Designing a minibinder against FliS

The binder covers a mostly helical surface of the flagellar protein FliS from Veillonellaceae, where a patch of methionine and leucine side chains lies beside a cluster of arginines and acidic residues. The structures and binding outcomes described here are inferred by computation, not observed in experiments.

Target sequence: MTGQLQRNRSVSKDTERRKAMNTMYDAVMKMEQLLGVYERLIDDLAGYMKENGIDYTNDDSVHPAIMLYSEAGRIYSRLLRTRKMEDLLRMEGEYNLMNGMVNEMKAGAWANLSGEDVSRKVM

Starting binder sequence: MSNEEAIEMLENSIEDLKERGYLKPEYEEKALKLLEKAKKKPNMYNFLMLLIHISRVREEGDDA

A model of the two together, with the target as the first chain:
């Protein structure tokens, strides 16, 4: 009886400590995951621009690859500098969207869609 | 991510900017125009334009 009651209190305290540690661990792991995936995304964009002769130092910022590269870089730099964990879920969603954009661009869909999309939808 | 999921995420991001007090009237007007364009023509380019605007508003608010 006494050992079971002590064990129940100990389990409750231990459960709360493990829950708090798991939450912190999950946030740290998510932060490192996000830093890693943004680094890879930036590298992918740099490679794409190099292969296609796109000058990313062009301040025009109208080319989708340059815009994505600049935005991914801004997000990465802010995450690396501030390490703010409060927005991790939103940042993961933003990564997923940007990664999809990059995949569509590499497949050639953006070059055809931006000009034709406007014409087709007007029609 | 489906077009509906992308739009929902972008809408939630705009609401977050409002809750933080970052969404000045001129920024809100542009965000709503870009959101409506993305809803009418759900494609990656329109999503990117809205995402960039949201990101810049967030940066300005965080730096203020």
């Amino acid at each position: 009886m006494t050992g079971q009651l002590q064990r129940n209190r100990s389990v409750s305290k231990d459960t709360e400590r493990r829950k708090a540690m798991n939450t912190m661990y999950d946030a740290v792991m998510k932060m490192e995951q996000l830093l890693g995936v943004y680094e890879r995304l930036i590298d992918d964009l740099a490679g794409y621009m190099k292969e296609n002769g796109i000058d990313y130092t062009n301040d025009d910022s109208v080319h989708p690859a340059i815009m994505l590269y600049s935005e991914a870089g801004r997000i990465y730099s802010r995450l690396l500098r501030t390490r703010k964990m409060e927005d991790l879920l939103r940042m993961e969603g933003e990564y997923n969207l940007m990664n999809g954009m990059v995949n569509e661009m590499k497949a050639g869909a953006w070059a055809n869609l931006s000009g034709e999309d406007v014409s087709r939808k007007v029609m | 991510m489906s077009n509906e999921e992308a739009i929902e995420m972008l809408e939630n991001s705009i609401e977050d900017l409002k809750e933080r007090g970052y969404l000045k009237p001129e920024y809100e007007e542009k965000a709503l125009k870009l959101l409506e364009k993305a809803k009418k023509k759900p494609n990656m380019y329109n999503f990117l334009m809205l995402l960039i605007h949201i990101s810049r508003v967030r940066e300005e608010g965080d730096d203020a």

The 64-residue binder meets the target mainly through helices 1 and 3. Every substitution is made in the binder, and each variant is built from and compared with the reference, the best design so far. The starting binder is the first reference.

1. Problem: Would L48H likely compromise the binder's hold on the target? Solution: Yes, severely, by prediction. L48 in helix 3 rests against target M67, L68, M101 and W110. With histidine there, no reliable bound arrangement emerges, probably because its polar ring suits this oily patch poorly.

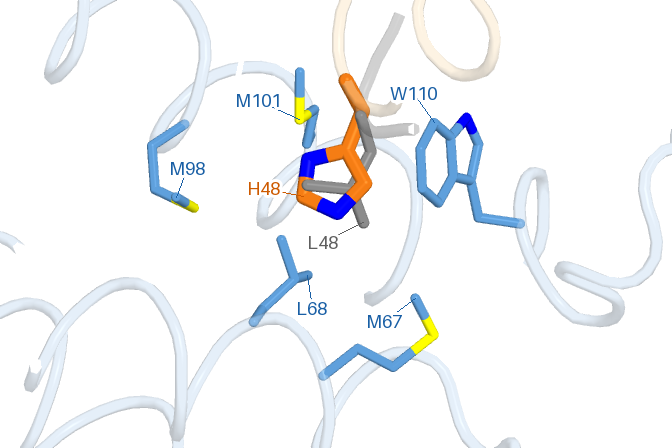
L48H near target M67, L68, M98, M101 and W110, with the old side chain gray, the new one orange and target residues blue. Here and below, any dashes link polar atoms that lie close in one sampled model; the text counts only contacts that most of the models share.

2. Problem: Is L48F/E59R something I'd regret ordering? Solution: Not really; predicted binding is about unchanged. F48 keeps target M67, L68 and M101 but loses W110. Farther along helix 3, E59 pairs with target R74, whereas R59 lies against that like charge and pairs with target E71, which binder R56 releases. The effects may offset each other, and neither substitution is kept.

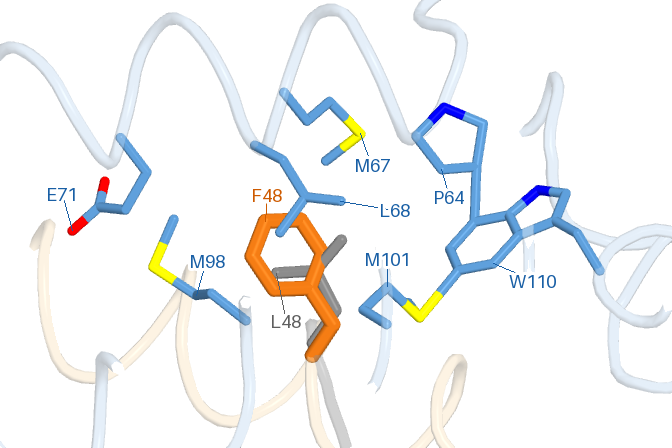
L48F amid target P64, M67, L68, E71, M98, M101 and W110.

3. Problem: Where does L48E stand relative to the reference? Solution: Far behind in predicted binding. The leucine's nonpolar contacts give way to an uncertain placement of the binder. Burying a carboxylate among methionines and leucines is likely too costly.

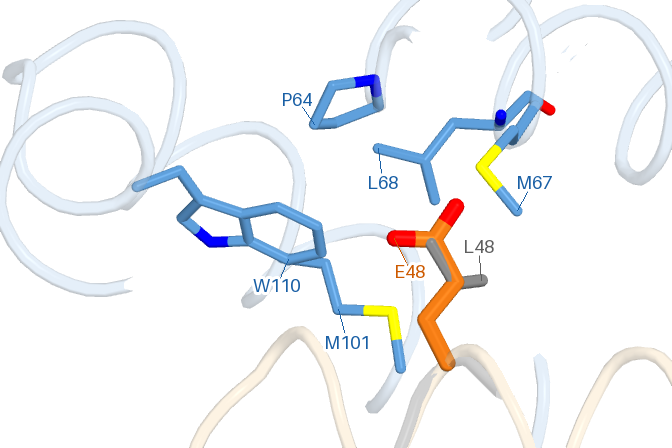
L48E laid onto the earlier design's pose, near target P64, M67, L68, M101 and W110.

4. Problem: Would K40E/N43D help or hurt the interaction? Solution: It is predicted to help greatly. Position 40 in helix 2 has no lasting target contact before or after, and loop residue 43 gives up its hydrogen bond to target D117. These contacts do not explain the gain. The added negative charge may matter, but neither substitution can be credited alone. Both enter the new reference.

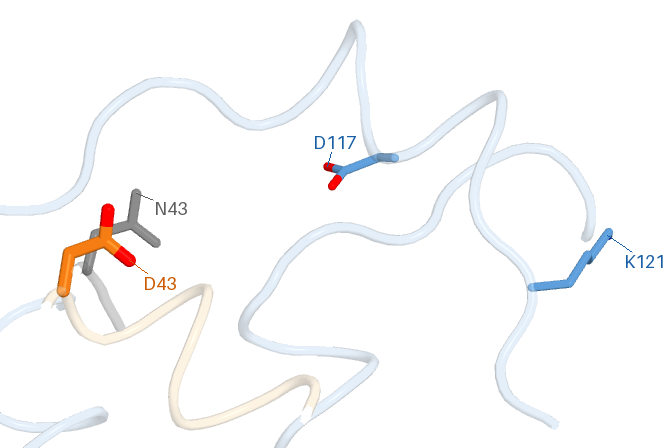
N43D near target D117 and K121.

5. Problem: Would R20W likely loosen the binder's grip? Solution: Yes, a large loss is expected. R20 in helix 1 forms a salt bridge with target D87, despite lying near target R90. Tryptophan only grazes them, apparently offering little in exchange for the charge pair.

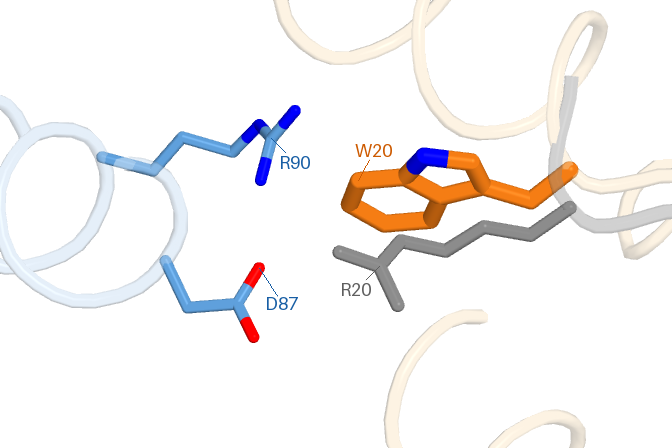
R20W beside target D87 and R90.

6. Problem: Would I regret ordering F47Y? Solution: Probably; modelled binding gets worse. F47 in helix 3 just brushes target L97 and M101, while tyrosine settles against L97. The closer contact does not account for the loss, though the added hydroxyl may be unwelcome beside nonpolar side chains.

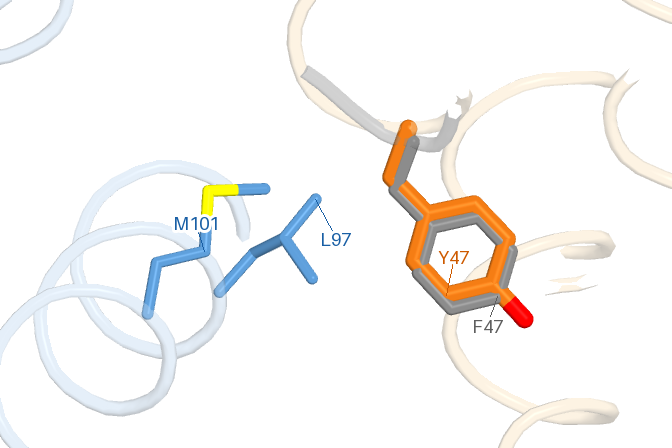
F47Y beside target L97 and M101.

7. Problem: How does R20Y/R58D compare with the reference? Solution: It is predicted to fall far behind. R58 in helix 3 sits near target R78 and R90, so aspartate might seem a better match, yet the model finds no dependable complex. Tyrosine also cannot preserve the salt bridge from R20 to target D87, and the blame cannot be divided.

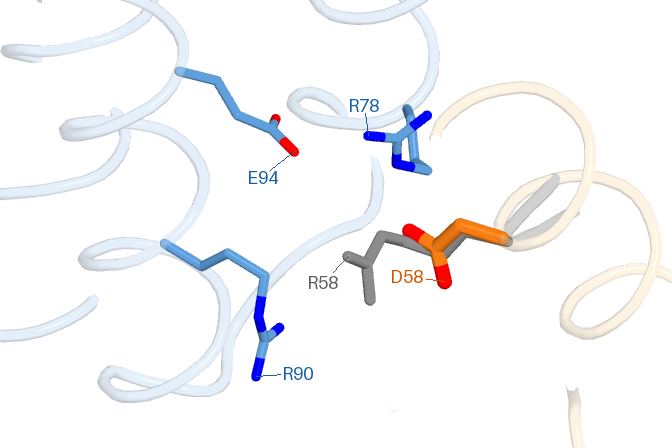
R58D laid onto the earlier design's pose, near target R78, R90 and E94.

8. Problem: Would S13E help or hurt? Solution: It is expected to hurt badly. S13 in helix 1 makes only glancing contact with target R90. Glutamate could in principle pair with that arginine, but the binding mode becomes uncertain. Crowding or repulsion from nearby target E94 may be responsible.

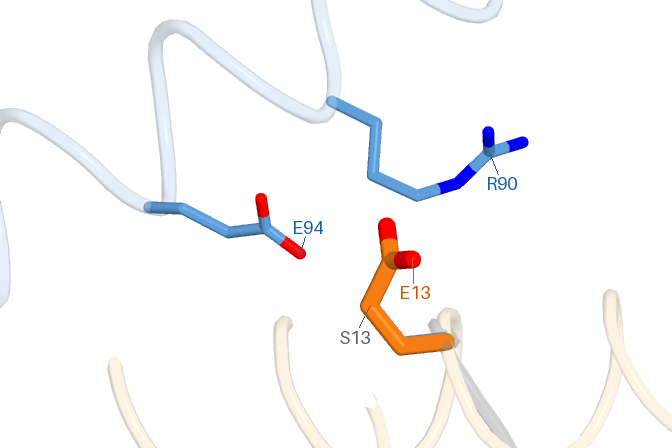
S13E laid onto the earlier design's pose, near target R90 and E94.

9. Problem: Would R58W likely compromise the hold? Solution: Yes, it probably weakens it greatly. Tryptophan removes the like charge near target R78 and R90 and lies against both, as well as target D87 and M91. The binder shifts, however, suggesting that the ring fits only by disturbing the wider interface.

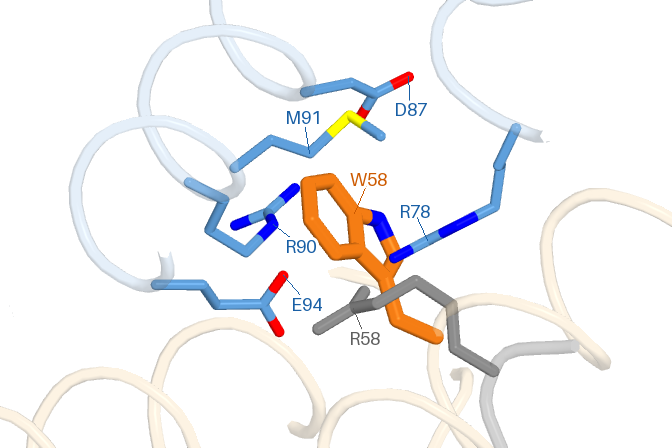
R58W among target R78, D87, R90, M91 and E94.

10. Problem: Is L48E, now on the K40E/N43D background, an order I'd regret? Solution: Probably; computed binding is much worse. L48 here contacts target M67, L68 and M101, and glutamate again leaves the binder without a convincing position. The substitutions at 40 and 43 do not appear to offset a charge in this patch.

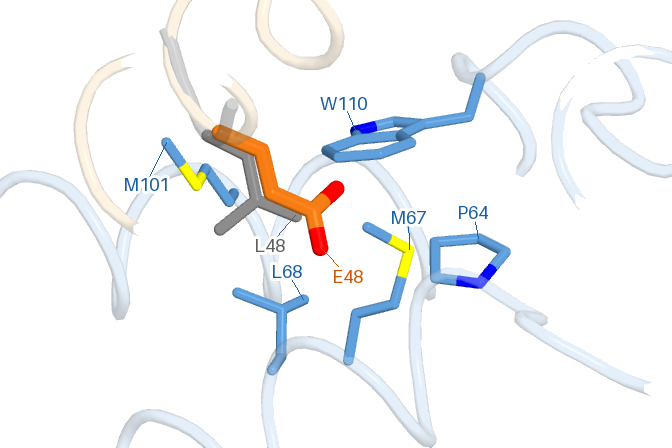
L48E laid onto the earlier design's pose, with target P64, M67, L68, M101 and W110.

11. Problem: Where does I52A stand against the reference? Solution: Far behind, by prediction. I52 in helix 3 presses against target M67 and E71, whereas alanine scarcely reaches E71. Binder F47 gains contact with target M101, but binder R56 loses its packing against target R74. Isoleucine's bulk probably fills space that a methyl group leaves empty.

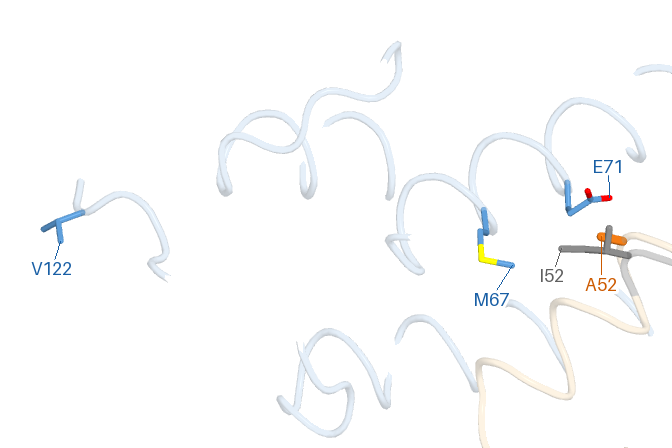
I52A near target M67, E71 and V122.

12. Problem: Would L51Y help or hurt the interaction? Solution: It hurts greatly in the model. L51 in helix 3 nestles against target E94 and M98, and with tyrosine no trustworthy complex emerges. A long, rigid ring with a polar tip may not fit this recess.

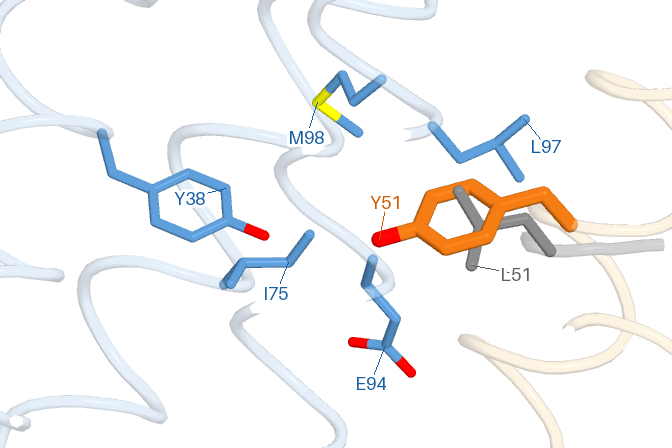
L51Y amid target Y38, I75, E94, L97 and M98.

13. Problem: Would M9Q likely weaken the hold? Solution: Yes, a large loss is predicted. M9 in helix 1 lies across target G93 and E94. Glutamine contacts target G93 and L97 and hydrogen bonds to the G93 backbone. That bond may not repay the cost of taking an amide out of water.

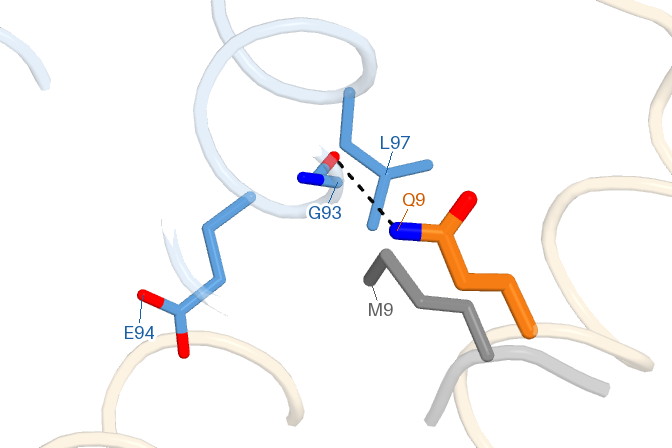
M9Q beside target G93, E94 and L97.

14. Problem: Is E59W something I'd regret ordering? Solution: Probably; expected binding drops sharply. Tryptophan trades the salt bridge with target R74 for packing against target R74 and S77. Binder L48 also loses target M67, and binder R56 loses packing against R74, so the bulky ring may unsettle helix 3.

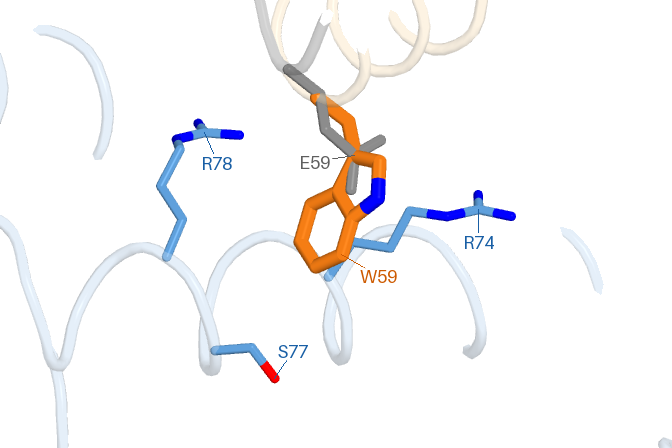
E59W beside target R74, S77 and R78.

15. Problem: Where does M44N stand relative to the reference? Solution: Ahead in predicted binding. M44, at the start of helix 3, contacts target M101, E104 and W110. Asparagine retains M101 and W110 and forms a hydrogen bond to E104, plausibly suiting a spot where the nonpolar patch meets a charged edge. M44N joins K40E/N43D in the reference.

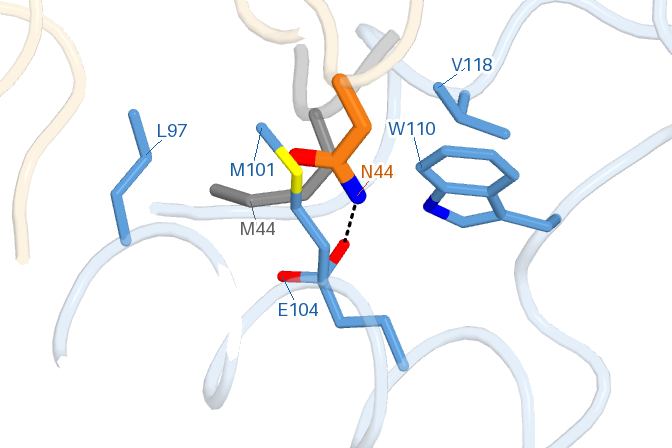
M44N among target L97, M101, E104, W110 and V118.

16. Problem: Would F47E/E59D help or hurt? Solution: It is predicted to hurt greatly. In the reference, F47 skims target L97 and M101 while E59 pairs with target R74; the variant has no well-defined bound position. A new charge beside nonpolar residues is the likelier cause, though this pair alone cannot establish that.

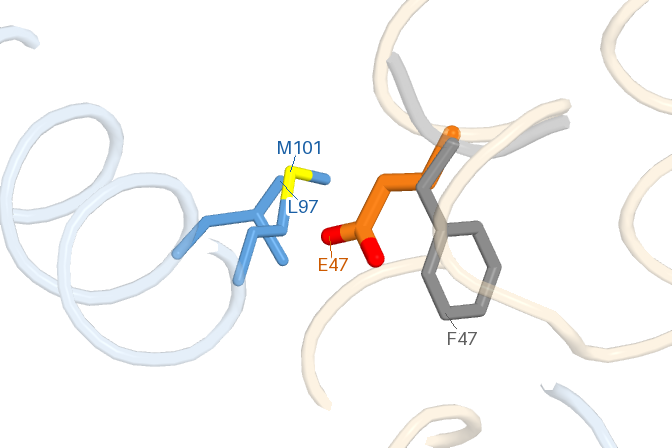
F47E laid onto the earlier design's pose, near target L97 and M101.

17. Problem: Would N3F/D43K likely compromise the hold? Solution: Yes, heavily, according to the model. Position 3 in helix 1 makes no lasting target contact either way, while K43 reaches target E104, which D43 does not. The binder moves: its L48 and L51 gain target P64 and L97 respectively, but its N44 loses target M101 and the E104 hydrogen bond, and its D16 loses packing against target R90. The rearrangement may explain the loss, though either substitution could drive it.

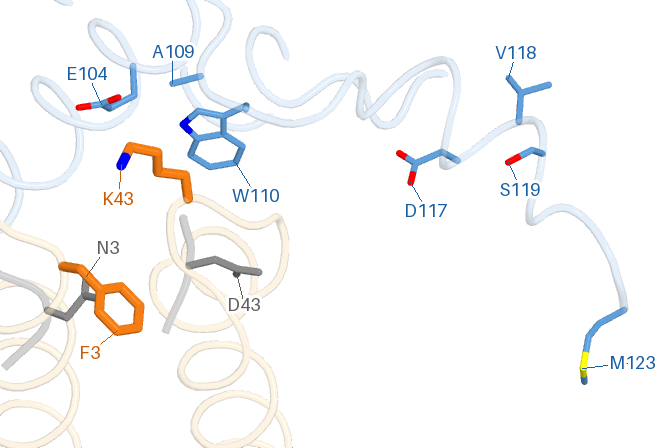
D43K and N3F, shown with target E104, A109, W110, D117, V118, S119 and M123.

18. Problem: Would I regret ordering E59D alone? Solution: Not really; predicted binding stays about level. Aspartate preserves the salt bridge to target R74 and adds one to target R78. Binder R58 now leans on R78 but loses its own salt bridge with target E94, perhaps cancelling the benefit. The reference keeps E59, and this result points to F47E as the main liability in variant 16.

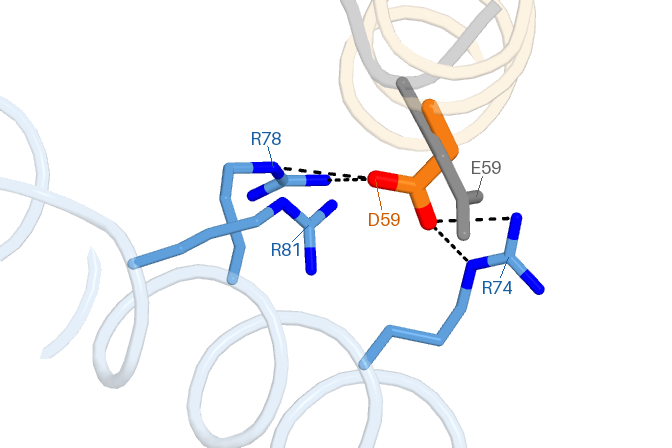
E59D near target R74, R78 and R81.

19. Problem: How does L51I compare with the reference? Solution: It falls behind in modelled binding. Isoleucine keeps target M98 but exchanges target E94 for L97, which binder A6 now also touches. As both side chains are equally large and nonpolar, branching near the backbone probably gives a poorer fit.

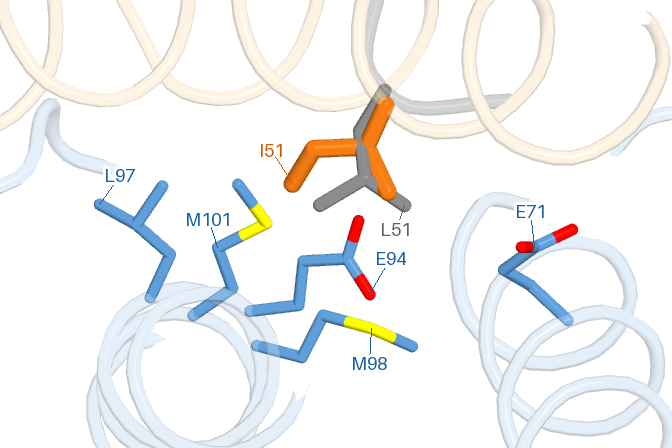
L51I amid target E71, E94, L97, M98 and M101.

The best design overall is K40E/N43D/M44N. It is predicted to bind far better than the starting binder, and its interface is modelled with confidence.

Final binder sequence: MSNEEAIEMLENSIEDLKERGYLKPEYEEKALKLLEKAKEKPDNYNFLMLLIHISRVREEGDDA

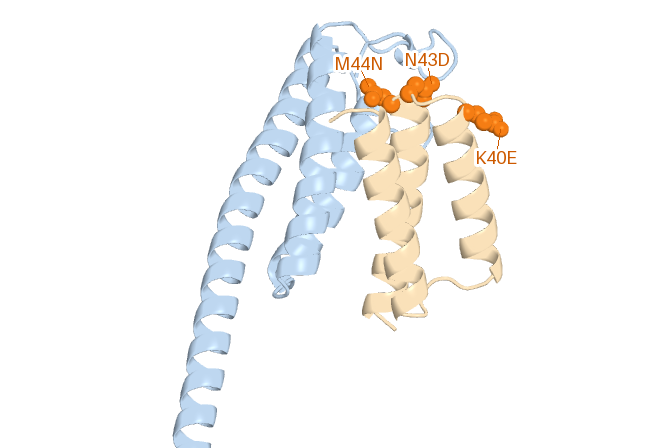
The final complex, with the target pale blue, the binder pale orange and side chains that differ from the start as orange spheres.

The predictions favor a closely fitted nonpolar core on binder helix 3: L48 against target M67, L68 and M101, L51 against target E94 and M98, and I52 against target M67 and E71. Phenylalanine at 48 appears tolerable, at least alongside E59R. Binder M9 and F47 also fare better than their more polar replacements.

Around that core, the predictions favor binder N44 bonding to target E104, R20 pairing with target D87, and either acid at 59 facing target R74. They also favor keeping binder S13 and R58, and carrying E40 and D43 together. They argue against histidine or glutamate at 48, shrinking 52, reshaping 51, and putting tryptophan at the charged positions 20, 58 or 59.